A leucine on the C-terminal helix of the target, a bacterial CdiI immunity protein domain-containing protein, sat ringed by side chains of the starting 94-residue minibinder. All structures and outcomes described here were predicted by computation, and none was measured.

Target: MYKQVVYWVKNYGSSGAGDQRAVQDFMECETVEIVSSLKLELANIVQGNFDQENLDKLIGAKRRLRHDSYQEWAKLMLLWIASYKA

Starting binder: MTEETRERLEIFEEIAEEAAELLREIVRDHPDFLEESHRDDLYDIFRVFFKVALVKRLGFSFEEAFEFAEENPEEIREIFDEIFDSFIEEFENN

Structure prediction before any mutation:
Amino acid sequence: MYKQVVYWVKNYGSSGAGDQRAVQDFMECETVEIVSSLKLELANIVQGNFDQENLDKLIGAKRRLRHDSYQEWAKLMLLWIASYKA
Amino acid sequence: MTEETRERLEIFEEIAEEAAELLREIVRDHPDFLEESHRDDLYDIFRVFFKVALVKRLGFSFEEAFEFAEENPEEIREIFDEIFDSFIEEFENN
């Protein structure tokens, strides 16, 4: 359900460098297929297709609280991914 | 025009309207991305929303949605370019 979001948070988003920089690292290191899967999960979150309680348990609530919602966080993530230049 | 072609155009219109509304929400919240230098960036996001809409509204599998988008790259781009230009006018005049 949130496999790629959890993977991203654990391997990139926990670095302390901030999510925008973590997205750059992710884009540099991962395949097109993994990037595509993360985009689709984020797009579902933007549409409200997510379980907030489950996401809080899986990745913690800090991003939801920092950005006012998971939807706003997911919008920013999609923008950072789309604007990545190698 | 064939019946198959007409049906595909109707699918395009329905799905494009949904994808455009989702994109409008992003642009409203992040207007610095509504610039020519970000046209291709927003196109990439539009294609993602387009595929998600095919799955959610029309019952496509992931594979079917991906294939449909890959079979119709010029049509999806043309629709997006019109949407992007309308967003520029809408948000610059308001």
């Amino acid at each position: 359900m949130y496999k790629q979001v959890v993977y991203w948070v654990k391997n990139y988003g926990s670095s302390g460098a901030g999510d925008q920089r973590a997205v750059q690292d992710f884009m540099e290191c991962e395949t097109v297929e993994i990037v595509s899967s993360l985009k689709l999960e984020l797009a579902n979150i933007v549409q409200g297709n997510f379980d907030q309680e489950n996401l809080d348990k899986l990745i913690g609530a800090k991003r939801r609280l920092r950005h006012d919602s998971y939807q706003e966080w997911a919008k920013l993530m999609l923008l950072w991914i789309a604007s990545y230049k190698a | 025009m064939t019946e198959e072609t007409r049906e595909r155009l109707e699918i395009f219109e329905e799905i494009a309207e949904e994808a455009a509304e989702l994109l409008r929400e992003i642009v409203r919240d992040h207007p610095d991305f509504l610039e020519e230098s970000h046209r291709d960036d927003l196109y990439d996001i539009f294609r993602v929303f387009f595929k998600v809409a095919l799955v959610k509204r029309l019952g496509f599998s992931f594979e079917e949605a991906f294939e449909f988008a890959e079979e119709n790259p010029e049509e999806i781009r043309e629709i997006f370019d019109e949407i992007f230009d309308s967003f520029i006018e809408e948000f610059e005049n308001n």

That leucine, Leu79, met binder Ile26 on helix 1, His30 and Phe33 in the following loop, and Ile45 on helix 2. Binder helix 2 also lay against a second target helix, around Lys39, Leu40 and Ala43.

In round 1, D29K/F49L gave a firmer predicted hold on the target than the starting design had. On helix 1, Asp29 had paired with target Lys75 but sat near the like-charged Glu72; Lys29 formed a salt bridge with Glu72, plausibly replacing repulsion with attraction. On helix 2, Leu49 kept the phenylalanine's contacts with target Ala43 and Val46 and added a backbone hydrogen bond to Gln47. Neither substitution was tested alone, and together they became the baseline.

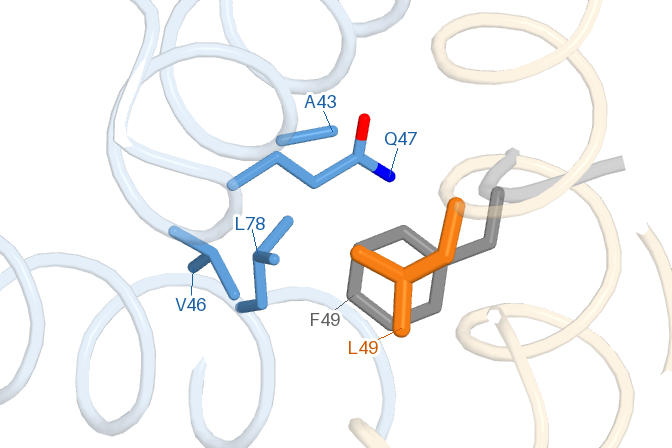
F49L is shown with the old side chain gray, the new one orange, and target Ala43, Val46, Gln47 and Leu78 blue. Only one of the repeated predictions is pictured each time, with dashes for its possible hydrogen bonds; the discussion ignores those that don't recur across predictions.

In round 2, the S37M/D41E variant, set against the baseline, was predicted to be a far weaker binder. Loop residue Ser37 had made no lasting target contact, while Asp41 on helix 2 had rested against target Ala82 and Ser83. The variant could not be placed reliably on the target, leaving the cause unresolved.

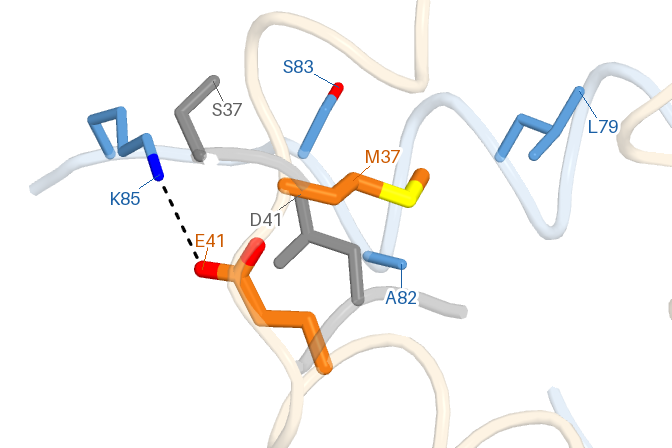
S37M/D41E is shown with target Leu79, Ala82, Ser83 and Lys85.

In round 3, the modelled interaction was essentially unaffected by I26M. Methionine kept the isoleucine's contacts with target Lys75 and Leu79 and also reached Leu78, but binder Glu25 lost its salt bridge to Lys75. Gains and losses may have cancelled, and Ile26 stayed.

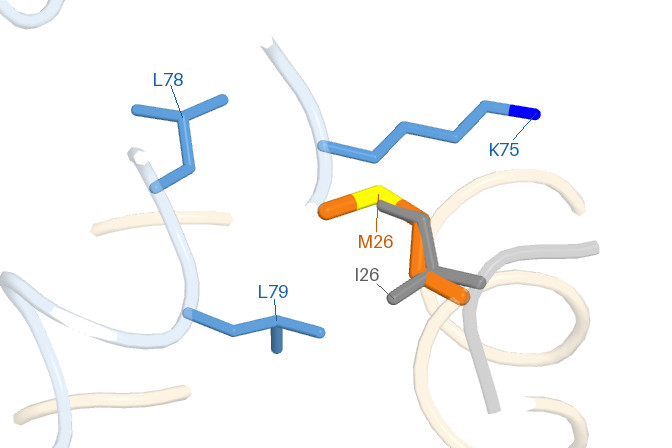
I26M is shown with target Lys75, Leu78 and Leu79.

In round 4, A53V was predicted to favor complex formation strongly relative to the baseline. Both side chains at this helix 2 position only grazed target Gln47, so direct contact did not explain the gain. The bulkier valine may have adjusted how the helix sat: binder Lys51 now met target Leu40, Lys56 met Gln47, and the backbone hydrogen bond to Gln47 moved from Leu49 to Val52. Val53 was carried forward.

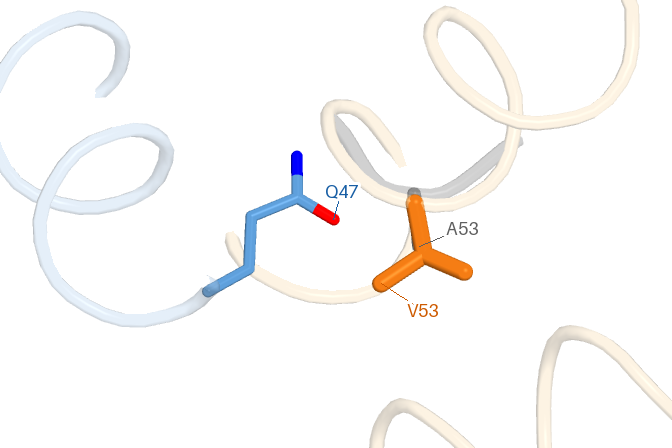
A53V is shown with target Gln47.

In round 5, the D41E variant was computed to bind less strongly than the baseline. Asp41 had touched target Ala82 and Ser83 and paired with Lys85, whereas Glu41 kept only Ala82. Binder Ile45 also lost target Leu79. With the charge unchanged, the extra methylene probably fitted poorly, and Asp41 was retained.

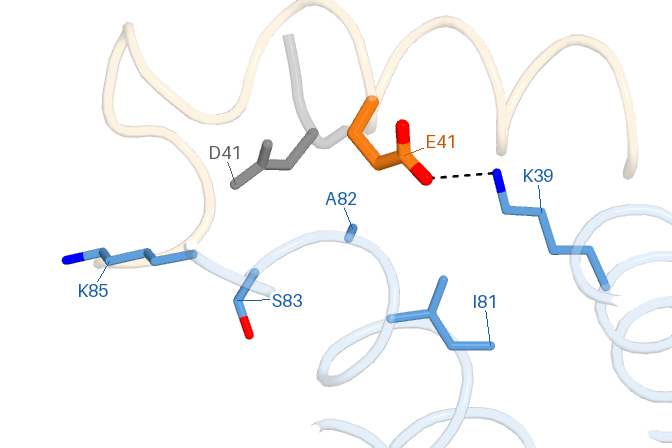
D41E is shown with target Lys39, Ile81, Ala82, Ser83 and Lys85.

In round 6, the predicted effect of V52A/F62Q on binding was favorable. On helix 2, Ala52 gave up the valine's packing against target Leu40 and Gln47 but kept Ala43, Asn44 and the backbone hydrogen bond. On helix 3, Gln62 preserved the phenylalanine's contact with target Leu40 and hydrogen-bonded to Ser37. An amide may suit this border between polar and hydrophobic surface, though either substitution could have been responsible. Both entered the baseline.

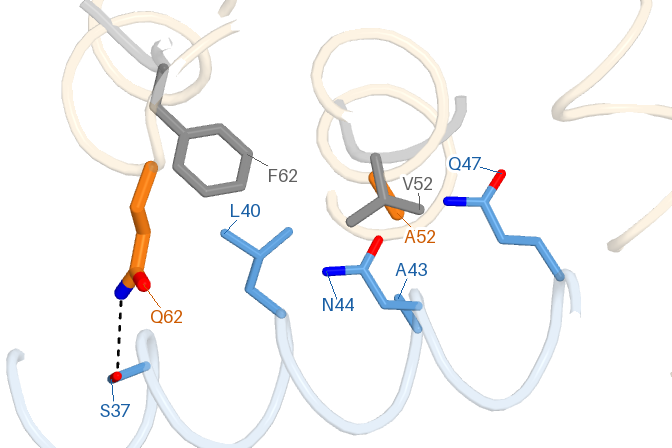
V52A/F62Q is shown with target Ser37, Leu40, Ala43, Asn44 and Gln47.

In round 7, the I26E variant's predicted hold on the target was far looser than the baseline's. Ile26 had lain against target Lys75 and Leu79, and the variant yielded no dependable binding arrangement. Despite the nearby lysine, burying a carboxylate against leucine was probably costly, a reading consistent with the earlier tolerance of methionine.

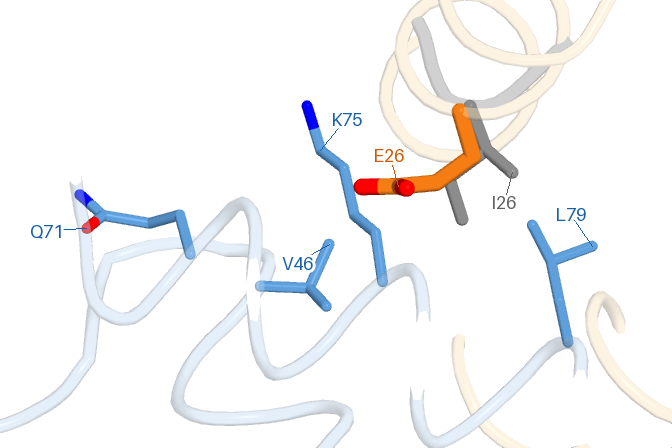
I26E is laid onto the earlier design's pose, with target Val46, Gln71, Lys75 and Leu79.

In round 8, the E25D/H30N variant was modelled as roughly equivalent to the baseline. On helix 1, Glu25 had only brushed target Lys75; Asp25 formed a salt bridge with it but also approached the negative Glu72. Asn30 kept the histidine's contact with target Leu79 and lost Leu76. The changes apparently balanced, and neither was kept.

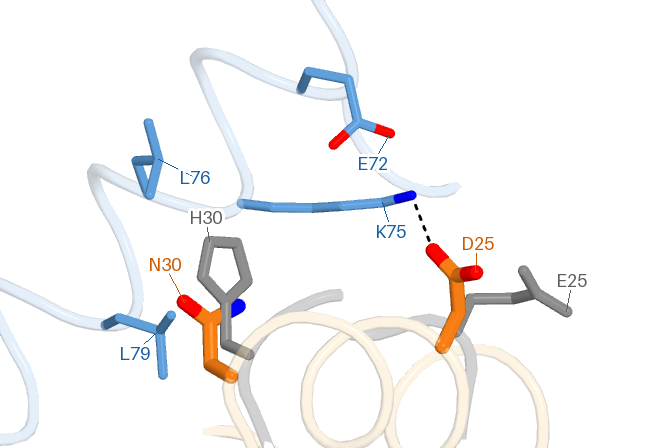
E25D/H30N is shown with target Glu72, Lys75, Leu76 and Leu79.

In round 9, H30F/F33W left the predicted interaction much as it was. Phe30 covered target Leu76 and Leu79, and Trp33 covered Leu79 and Ser83, just as their predecessors had. The larger loop rings found no new partners, and the baseline stood.

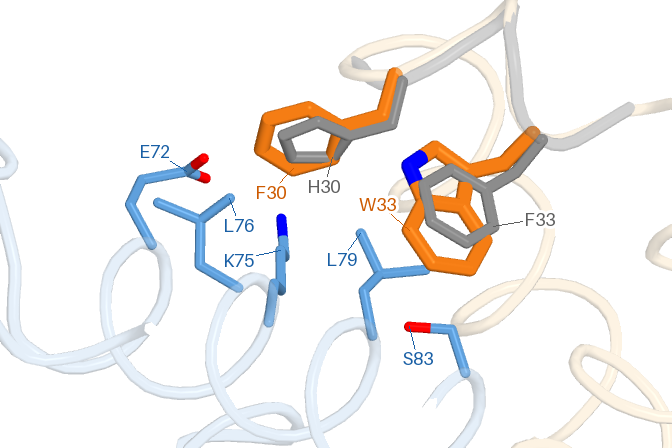
H30F/F33W is shown with target Glu72, Lys75, Leu76, Leu79 and Ser83.

In round 10, V48A/V55Q seemed in the predictions to favor complex formation relative to the baseline. On helix 2, Ala48 kept target Lys39 but released Leu40 and Ala43. Further along, Val55 had scarcely reached target Asn44, whereas Gln55 hydrogen-bonded to it and leaned on Leu40. Binder Phe66 also settled against target Ser36 and Leu40. The smaller residue may have made room while the longer one supplied a polar partner, and both were carried forward.

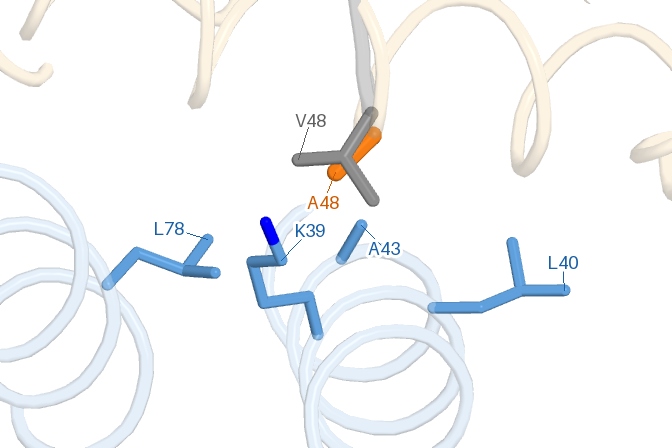
V48A is shown with target Lys39, Leu40, Ala43 and Leu78.

In round 11, the D41E/F80N variant was expected to bind far less strongly than the baseline. Glu41 lost target Ser83 while gaining a salt bridge to Lys85, and the binder's loop lost contact with Leu76 and Ser83. Position 80 on helix 4 had no stable target contact before or after, so replacing its phenylalanine may have disturbed the binder's own packing. The pair was dropped.

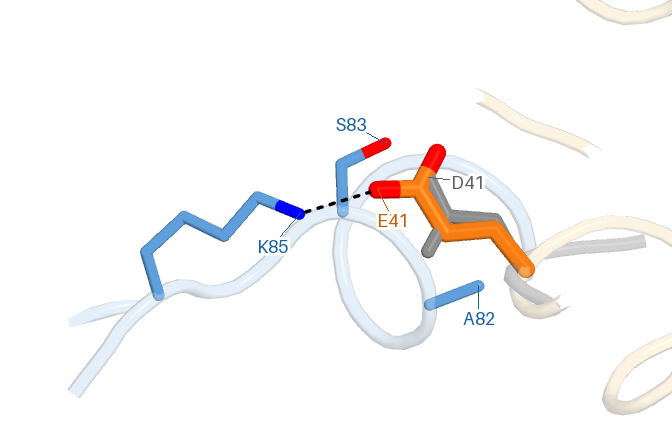
D41E is shown with target Ala82, Ser83 and Lys85.

In round 12, the computed effect of I26M/I76K on binding was strongly detrimental. Met26 again added target Leu78, while position 76 on binder helix 4 remained outside the interface. Elsewhere, Gln62 lost its hydrogen bond to target Ser37. Because I26M alone had been neutral on an earlier baseline, suspicion fell on I76K, which may have put a charge into the binder's core.

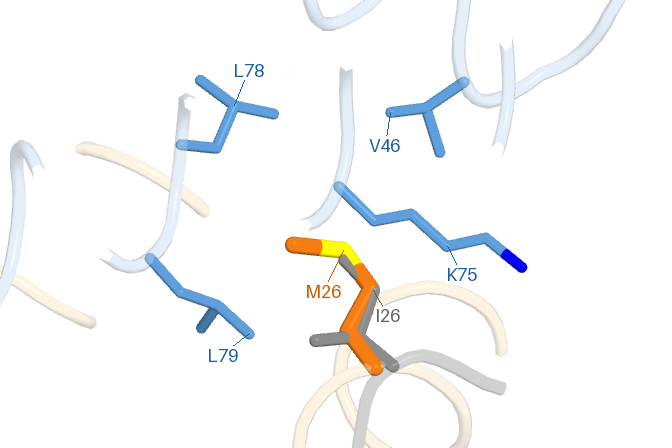
I26M is shown with target Val46, Lys75, Leu78 and Leu79.

In round 13, R28D/K56Q loosened the predicted hold relative to the baseline. On helix 2, Gln56 kept the lysine's contact with target Gln47 and added a hydrogen bond to Asn49. Position 28 on helix 1 had no persistent target partner in either form. Binder Asp44 and Ala48 lost target Ala82 and Lys39, respectively, but the substituted residues' own contacts did not explain the decline.

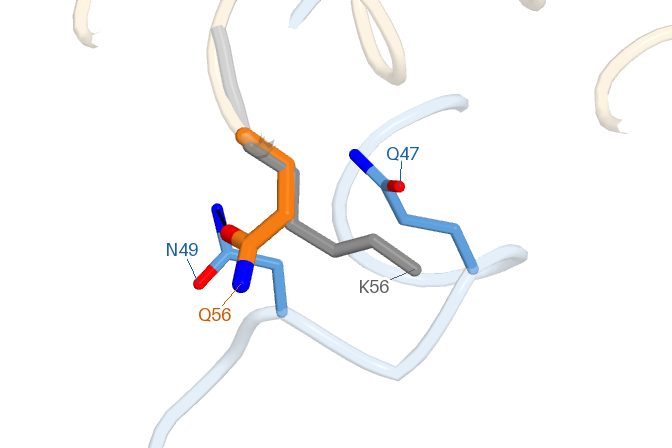
K56Q is shown with target Gln47 and Asn49.

In round 14, the H30Y/D41E variant was predicted to bind about as well as the baseline. Tyr30 kept target Leu76 and Leu79, while Glu41 again traded Ser83 for a salt bridge with Lys85. Tyrosine may have offset the glutamate's cost, or that cost may have been smaller on this baseline. Neither substitution was adopted.

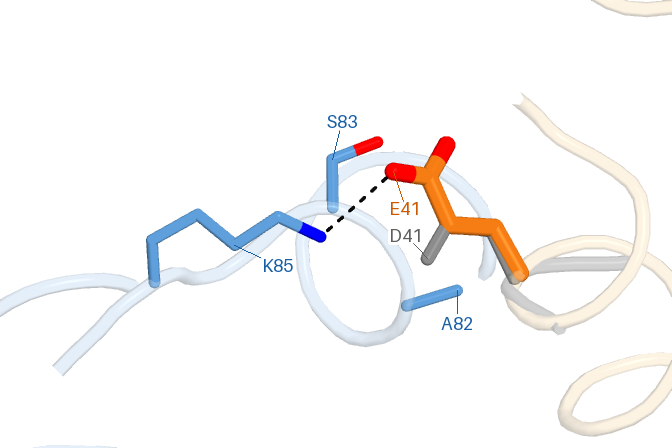
D41E is shown beside target Ala82, Ser83 and Lys85.

In round 15, with I26V/K56V, the modelled interaction suffered greatly. Val26 still touched target Lys75 and Leu79, and Val56 kept Gln47 and added Asn49. However, binder Glu25 lost its salt bridge to Lys75, and Gln55 came away from Leu40. Thinner packing at 26 or the loss of lysine's reach and charge at 56 could have contributed.

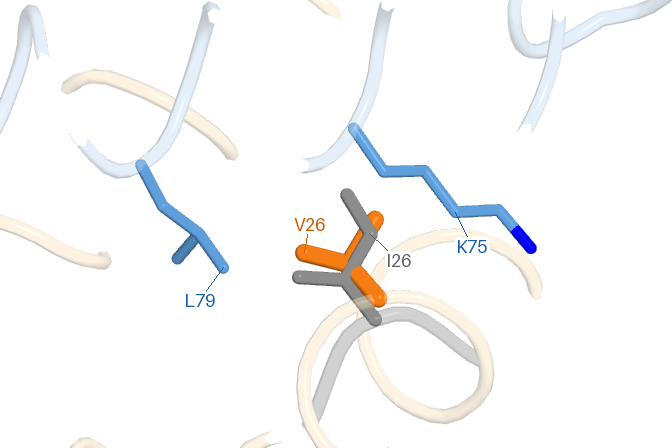
I26V is shown with target Lys75 and Leu79.

In round 16, K29Y/I45Y was predicted to disfavor complex formation strongly relative to the baseline. Lys29 had paired with target Glu72, and Ile45 had nestled among Leu78, Leu79 and Ala82. No trustworthy complex emerged for the variant. Tyrosine could not supply the salt bridge at 29 and may have been too large at 45, but the effects were not separated.

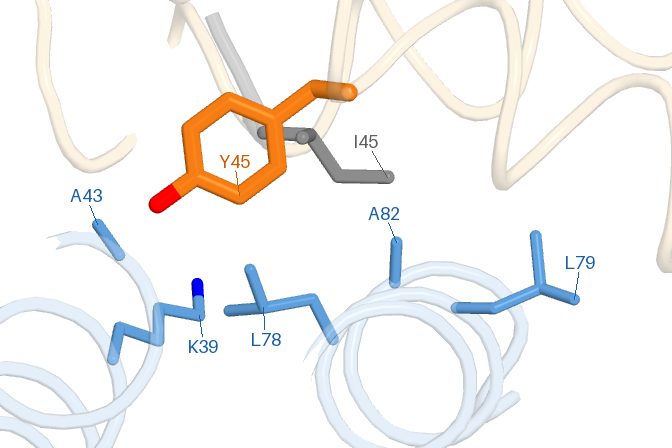
I45Y is shown with target Lys39, Ala43, Leu78, Leu79 and Ala82.

The best design overall was the round 10 baseline, carrying D29K/V48A/F49L/V52A/A53V/V55Q/F62Q. It had a confidently modelled interface and was predicted to bind far better than the start.

Final binder: MTEETRERLEIFEEIAEEAAELLREIVRKHPDFLEESHRDDLYDIFRALFKAVLQKRLGFSQEEAFEFAEENPEEIREIFDEIFDSFIEEFENN

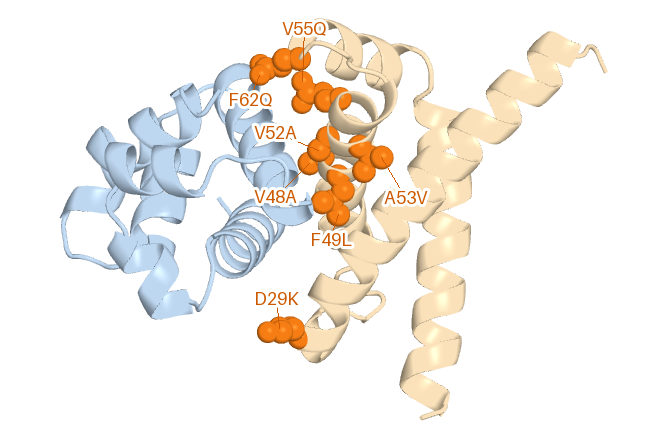
The whole final complex is shown with the target pale blue, the binder pale orange, and side chains that differ from the start as orange spheres.

The predictions favored a binder that covered target Leu79 and its neighbors with hydrophobic side chains: isoleucine at 26 and 45, with methionine tolerated at 26, and an aromatic ring at 33. Binder position 30 accepted several residues, and enlarging the loop's rings brought no net gain. At the charged edge, the favored design set Lys29 against target Glu72 and Glu25 against Lys75.

Along the target helix from Ser36 to Gln47, the predictions favored valine at binder position 53, the only gain traced to a single substitution. Alanines at 48 and 52, leucine at 49, and glutamines at 55 and 62, which hydrogen-bonded to target Asn44 and Ser37, were each supported only as part of a pair.

The predictions argued against a carboxylate at binder position 26 and generally preferred aspartate to glutamate at 41. Less certainly, because the substitutions came in pairs, they favored keeping Lys56, avoiding tyrosines at 29 and 45, and leaving the binder's Ile76 and Phe80 hydrophobic even though both lay outside the interface.